The target is a CheY-like chemotaxis protein from Bacteroidota.

Target sequence: MQQHVFIIDDDPIFRLMSKKMISNLAVPKLSIIECEDGQIGIEQLSKLRASKDNVVILLDINMPILDGWNFLEELEKQHRFDLQQVTVCMVTSSTDDSDVHKAKKYKLVKKFVHKPLHIDDLKSLLG

Starting binder sequence: NKEEEIRRRMIEIIKKLEKVRKILIEIIYHDISNSDLQKDFQKLMKIYYKLKRMLKELKKKEKNQ

In silico complex, binder last:
């Protein structure tokens, strides 16, 4: 079974760090896809529409073009994925508690993490 | 004046962010397997995100002026 990790964040430091941490876990049959914003995320995800592979998404909230909330709305509208195969971890630098409560409204969101991301957070998602 | 002070502080934070960003890139490329270096890396990541939040707050203050 192929696993895909999407790193959707406009911060190149976060993407580089996350990619390095994921690579160090040595998960077999894992691909890593970096996306600078939510729109690129949607475009890259659509390339998997016929796949039954597992998808884990590390999703930032504050991004240009398509932010994290609008990405979640768009993802739920696109019934091209089996939603049971998609898991979202929201990763944010926000200290606003309202974001945590808002995230609970989305069934796809399994985890909400304040930056910085730690290896233990990744182990729970990929393990 | 207030607007000039906000802009001066924003410039200072941008300069600090550039310095921290360069250090973080160097650490990441040198393969952080040392536990002491990993702790310093995580501390520096926290500083990085704090600086980004400070810059965002100053940008809000500038727009409200």
């Amino acid at each position: 079974m192929q696993q895909h990790v999407f790193i959707i964040d406009d911060d190149p430091i976060f993407r580089l760090m996350s990619k390095k941490m994921i690579s160090n876990l040595a998960v077999p049959k894992l691909s890593i896809i970096e996306c600078e914003d939510g729109q690129i995320g949607i475009e890259q995800l659509s390339k998997l529409r016929a796949s039954k592979d597992n998808v884990v998404i590390l999703l930032d909230i504050n991004m240009p073009i398509l932010d994290g909330w609008n990405f979640l709305e768009e993802l739920e509208k696109q019934h091209r994925f089996d939603l049971q195969q998609v898991t979202v971890c929201m990763v944010t630098s926000s200290t606003d508690d309202s974001d945590v409560h808002k995230a609970k409204k989305y069934k796809l969101v399994k985890k909400f993490v304040h930056k910085p991301l730690h290896i233990d957070d990744l182990k729970s998602l990929l393990g | 004046n207030k607007e000039e002070e906000i802009r001066r502080r924003m410039i200072e934070i941008i300069k600090k962010l550039e310095k921290v960003r360069k250090i973080l890139i160097e650490i990441i490329y040198h393969d952080i397997s040392n536990s002491d270096l990993q702790k310093d890396f995580q501390k520096l990541m926290k500083i990085y995100y704090k600086l980004k939040r400070m810059l965002k707050e100053l940008k809000k203050k500038e727009k409200n002026q």

All structures and binding effects described here come from computed models of the complex, not from measurements.

## Trial 1: L37F + Q38D

Neither L37 nor Q38, both in the binder's second helix, had a steady contact with the target. The two replacements strengthened predicted binding, and this variant became the template, the best design so far. F37 and D38 made no steady contact either, although the binder's M45 now reached the target's P116. Any benefit may have been indirect.

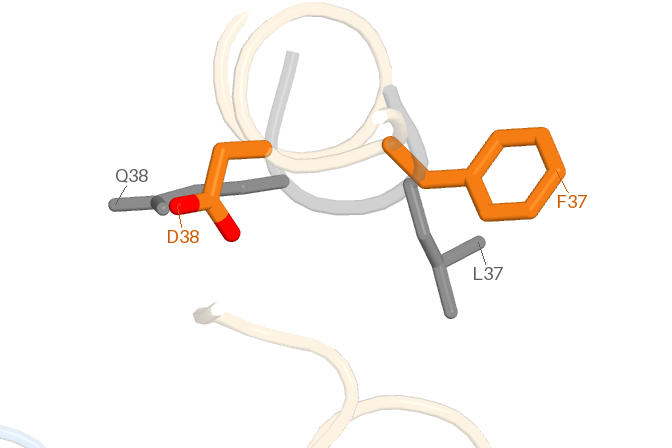
L37F + Q38D, with no target residue near enough to draw; close-ups show old side chains in gray, new ones in orange and target residues in blue. The close-ups each come from a single predicted structure, whose polar contacts are dashed; some don't hold up in repeat predictions, and the text doesn't count them.

## Trial 2: Y49W

The binder's Y49, in helix 2, rested against the target's loop residues K115 and P116. With tryptophan there, the binder was predicted to be looser than the template. The model found no convincing placement for it, so the cause could only be guessed: perhaps the larger ring fitted poorly.

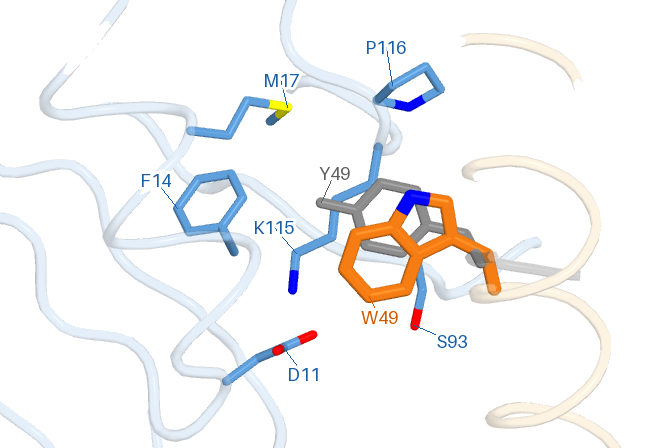
Y49W beside the target's D11, F14, K115 and P116.

## Trial 3: K46Q + Y49W

Y49W was paired with a replacement of K46, which lay one turn away against the target's P116. Predicted binding declined. Q46 still touched P116, while W49 kept K115 and P116 and added the target's D11 and F14. That wider reach did not pay off, possibly because it set a bulky, mostly nonpolar ring beside a charged aspartate.

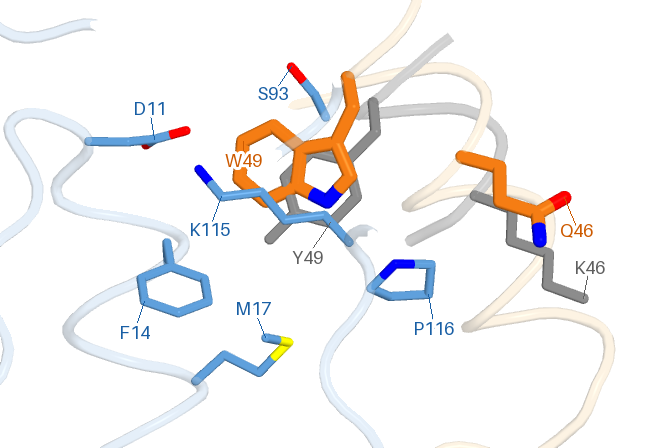
K46Q + Y49W near the target's D11, F14, K115 and P116.

## Trial 4: R21A

R21, in the binder's first helix, packed against the target's I13. With alanine in its place, the binder was modelled to bind far worse, and its position became uncertain. Arginine's long aliphatic stem can cover a hydrophobic neighbor, and a methyl group was probably too short for that job.

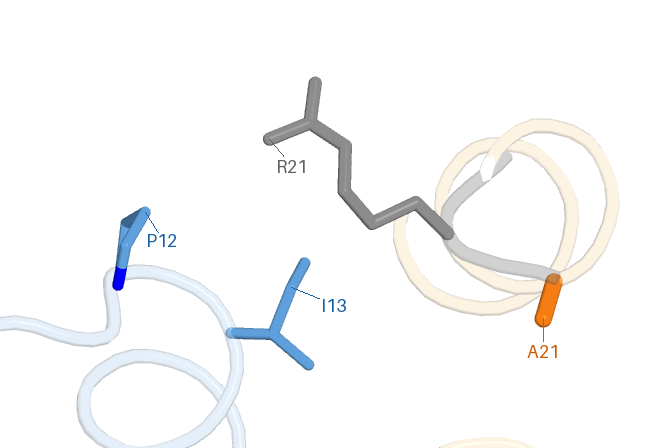
R21A next to the target's P12 and I13.

## Trial 5: I28M + Q42S

I28 in helix 1 touched the target's L16, M17 and K20, while Q42 in helix 2 lay against the target's H118 and hydrogen-bonded to it. The variant was expected to fall short of the template, and it gave no reliable complex. Serine may have been too short to reach H118, or flexible methionine a poorer fit than branched isoleucine.

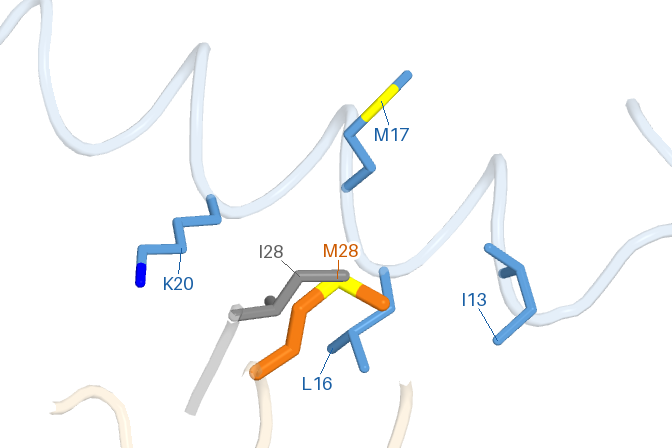
I28M among the target's I13, L16, M17 and K20.

## Trial 6: D31E + M45Q

D31, in the binder's loop, only grazed the target's K20, whereas M45 in helix 2 packed against the target's I13, M17 and P116. Computed affinity dropped sharply, with no dependable binding arrangement. Putting a polar amide into that hydrophobic patch seemed the likelier cause, though D31E was not tested separately.

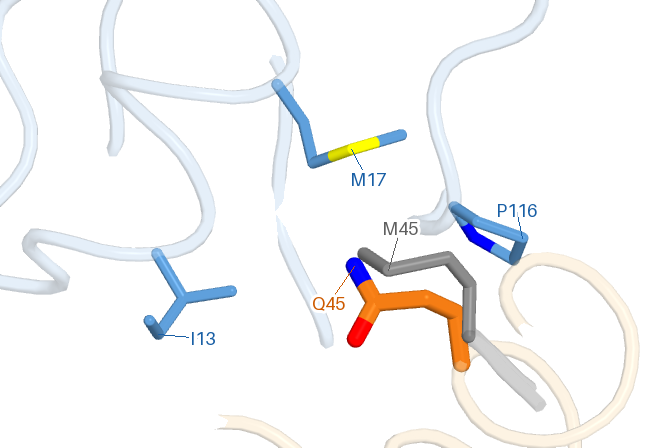
M45Q facing the target's I13, M17 and P116.

## Trial 7: L24W + M45L

L24 in helix 1 brushed the target's I13, and M45 again started out against I13, M17 and P116. These replacements greatly weakened predicted binding and left the binder's placement in doubt. Both were hydrophobic, which suggested a problem of shape: tryptophan may have crowded the interface, or leucine may have lacked methionine's reach.

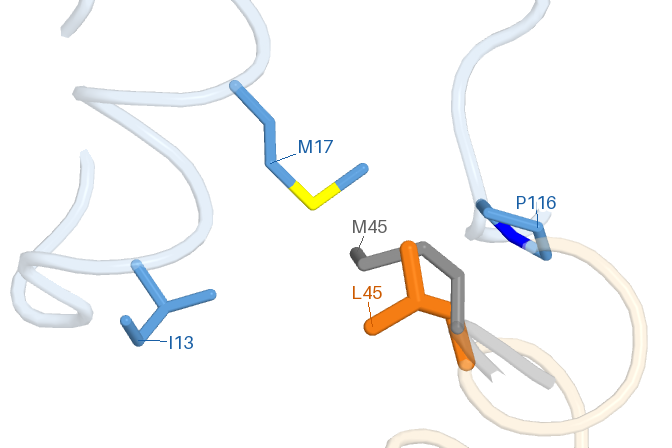
M45L with the target's I13, M17 and P116.

## Trial 8: F41G + Q42M

In helix 2, F41 packed against the target's M17, and Q42 had its hydrogen bond to the target's H118. The variant was predicted to be tighter and became the template. G41 made no steady contact, but M42 lay across both H118 and P116. Nonpolar packing on those rings may have outweighed the lost hydrogen bond, or removing the phenyl ring may have let the helix settle.

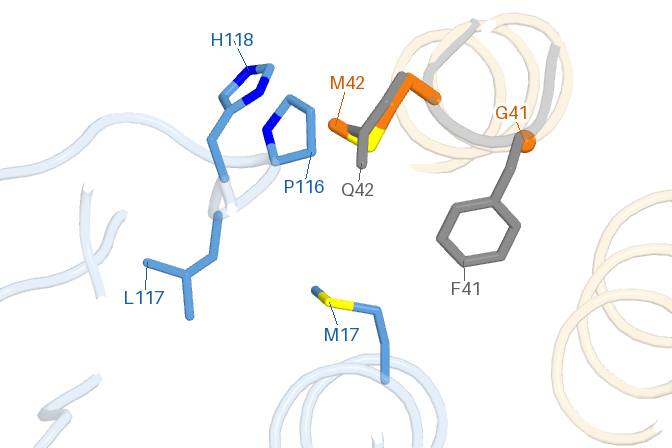
F41G + Q42M near the target's M17, P116, L117 and H118.

## Trial 9: I28F + M45N

I28 touched the target's L16, M17 and K20, and M45 now touched its I13 and P116. The prediction was a steep decline in binding. The binder shifted, with F28 on I13 and M17, and N45 on M17. Some new contacts formed, but the binder's R21 left I13 and its M42 left P116 and H118. A bulky ring at 28, a short polar group at 45, or both may have unseated the helices.

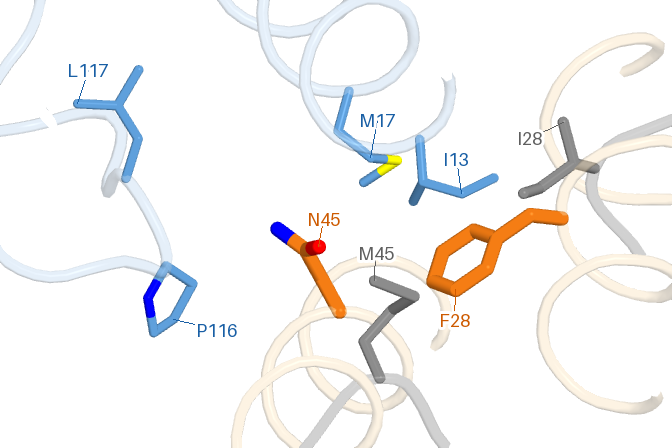
I28F + M45N near the target's I13, M17 and P116, with the old binder laid onto the new pose.

## Trial 10: I25F + K52Y

I25 in helix 1 packed against the target's I13, and K52 in helix 2 formed a salt bridge with the target's D11. With both replaced, the binder was modelled to bind worse. F25 touched I13 and L16, while Y52 rested on D11 and hydrogen-bonded to the target's D10. The binder's K56 gained salt bridges to the target's D10 and D60, but its I28 lost K20 and its Y29 lost L16. The gains apparently did not offset the lost D11 charge pair or the disturbed packing of helix 1.

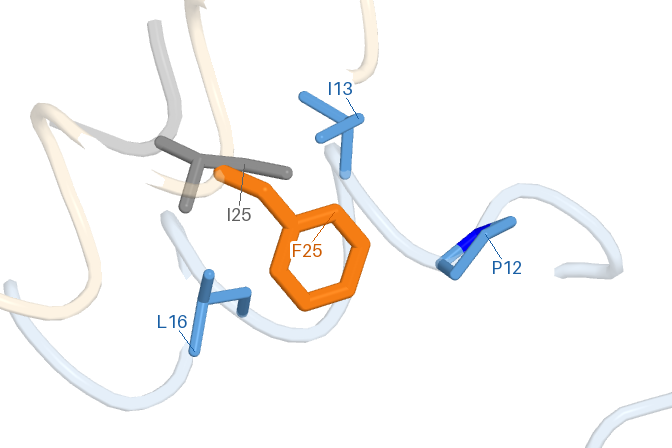
I25F beside the target's P12, I13 and L16.

## Trial 11: I28V + M42L

I28 sat on the target's L16, M17 and K20, and M42 on its P116 and H118. This variant was expected to surpass the template, and it was carried forward. V28 kept L16 and K20, and L42 kept both of its partners. The binder's L24 now reached M17, and its F37 reached K20. Trimming position 28 may have let these residues move closer, although leucine at 42 could equally have helped.

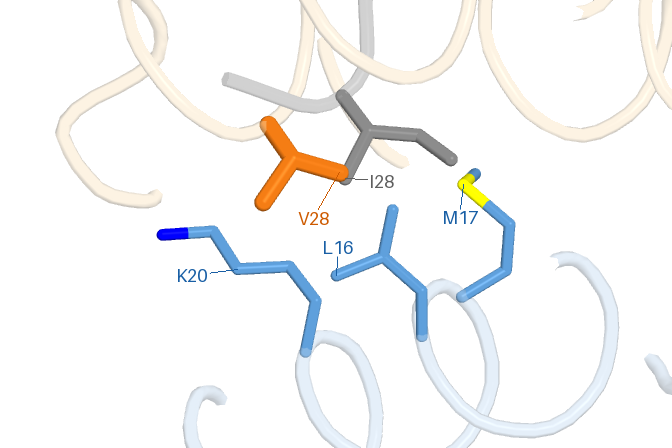
I28V against the target's L16, M17 and K20.

## Trial 12: N34P

N34, near the start of helix 2, had no steady target contact. Predicted affinity rose with proline, and the replacement joined the template. P34 packed against the target's N24, and the binder's D38 gained a contact with the target's I119. Proline is often well suited to the first turn of a helix, so it may have steadied this end while adding a compact packing surface.

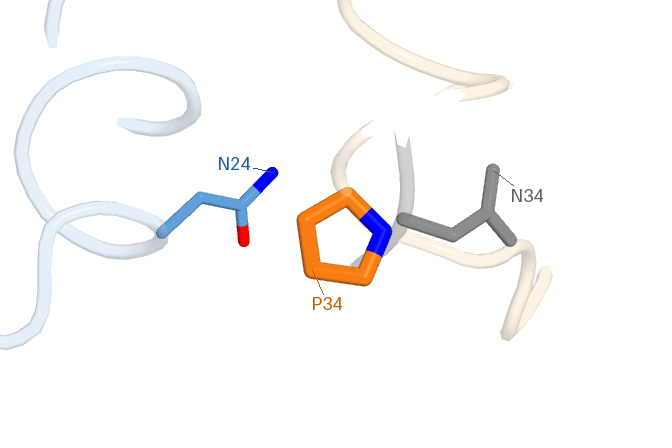
N34P next to the target's N24.

## Trial 13: P34L + R53M

P34 rested on the target's N24, while R53, farther along helix 2, lightly touched the target's S93 and T95. The replacements weakened modelled binding by a wide margin. L34 only skimmed K20 and N24, and M53 only skimmed S93. Losing proline's rigidity and close fit could explain this, as could a nonpolar side chain beside a polar loop.

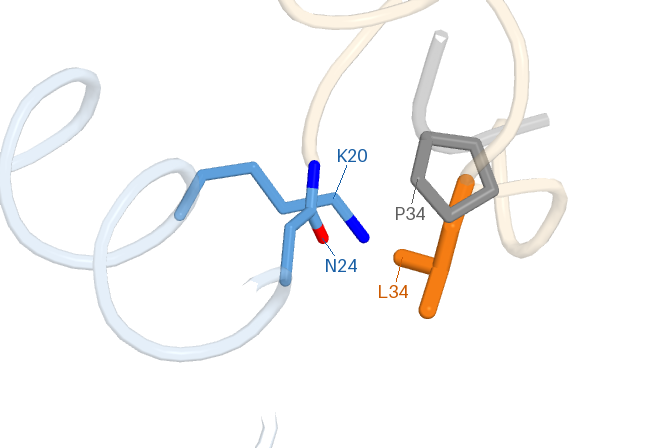
P34L near the target's K20 and N24.

## Trial 14: Y49W

Y49 still lay against the target's K115 and P116 when Y49W was tried alone on the updated template. The binder was again predicted to be looser. W49 kept those contacts and extended to the target's D11 and F14. With no other replacement involved, this suggested that tyrosine suited the site better, even though tryptophan touched more of it.

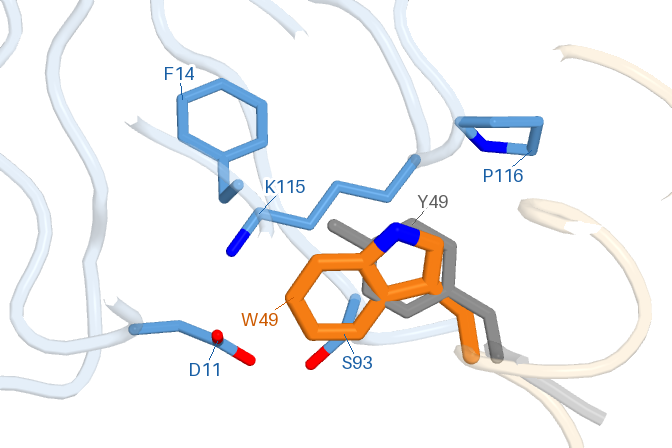
Y49W among the target's D11, F14, S93, K115 and P116.

## Trial 15: Y49W + K63A

Y49, on the target's K115 and P116, was replaced along with K63, which sat near the end of helix 2 without steady target contact. Computed binding declined greatly. A63 stayed clear of the target. W49 spread over the target's D11, F14, S93, K115 and P116, while the binder's M45 lost I13. The ring may have displaced useful packing, but the contacts did not show how K63A might have deepened the loss.

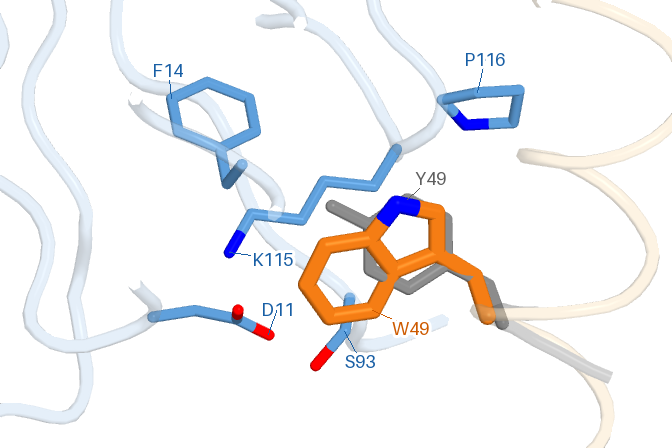
Y49W with the target's D11, F14, S93, K115 and P116.

## Trial 16: Y29F + R53F

Y29 in helix 1 just reached the target's L16, and R53 just reached its S93 and T95. With phenylalanine at both positions, the binder was predicted to bind much worse, and no trustworthy complex emerged. Such light contacts did not explain so large a loss. As in trial 13, a nonpolar residue at 53 may have been a poor match for the target's loop.

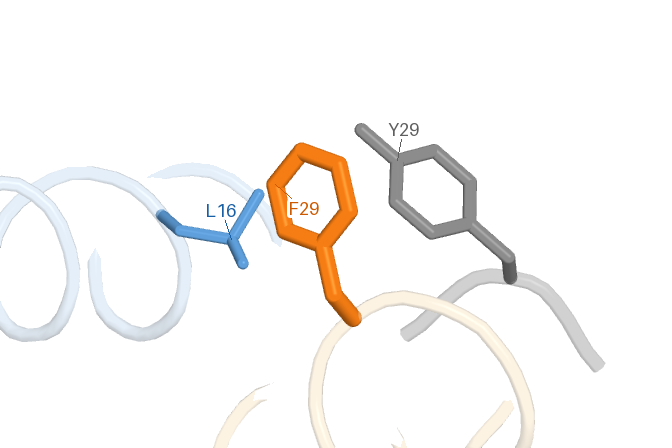
Y29F beside the target's L16, with the variant laid onto the earlier design's pose.

## Trial 17: L24Q + Y49W

L24 now packed against the target's M17, and Y49 against its K115 and P116. The variant was expected to fall far short of the template, and the model could not place it with confidence. Y49W alone had cost less on this template, so glutamine probably added to the damage by setting a polar group against M17.

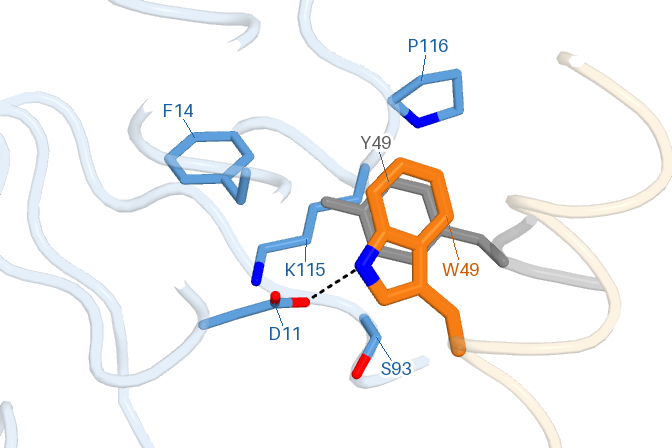
Y49W near the target's D11, F14, S93, K115 and P116.

## The best design and what this target wants

The best design came from trial 12 and differed from the start by I28V + N34P + L37F + Q38D + F41G + Q42L. It was predicted to bind far better than the starting binder, with a confidently modelled interface.

Final binder sequence: NKEEEIRRRMIEIIKKLEKVRKILIEIVYHDISPSDFDKDGLKLMKIYYKLKRMLKELKKKEKNQ

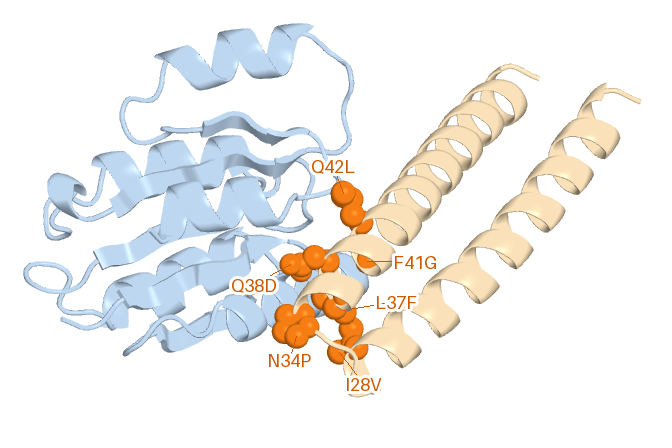
The whole final complex, with the target in pale blue, the binder in pale orange and side chains that differ from the start as orange spheres.

The predictions favor close nonpolar packing on the target's helical patch of I13, L16 and M17. The binder covered it with the long stem of R21, aliphatic L24 and I25, a small branched V28 and a flexible M45. F37, which at first had no steady contact, ended up against the target's M17, K20 and M21, with a compact proline at 34 meeting the target's N24.

Along the target's loops, the predictions favor leucine at binder position 42 against P116 and H118, K46 against P116, and tyrosine at 49 against K115 and P116. The target's D11 was served by a hydrogen bond from Y48 and a salt bridge from K52. Position 41 did not need a side chain in this setting.

The models argue most directly against tryptophan at 49 and alanine at 21. They also suggest avoiding polar residues at 24 and 45, leucine at 45, larger residues at 24, 25 and 28, loss of the charge at 52, and nonpolar residues at 53, though each of those was tested only alongside another replacement.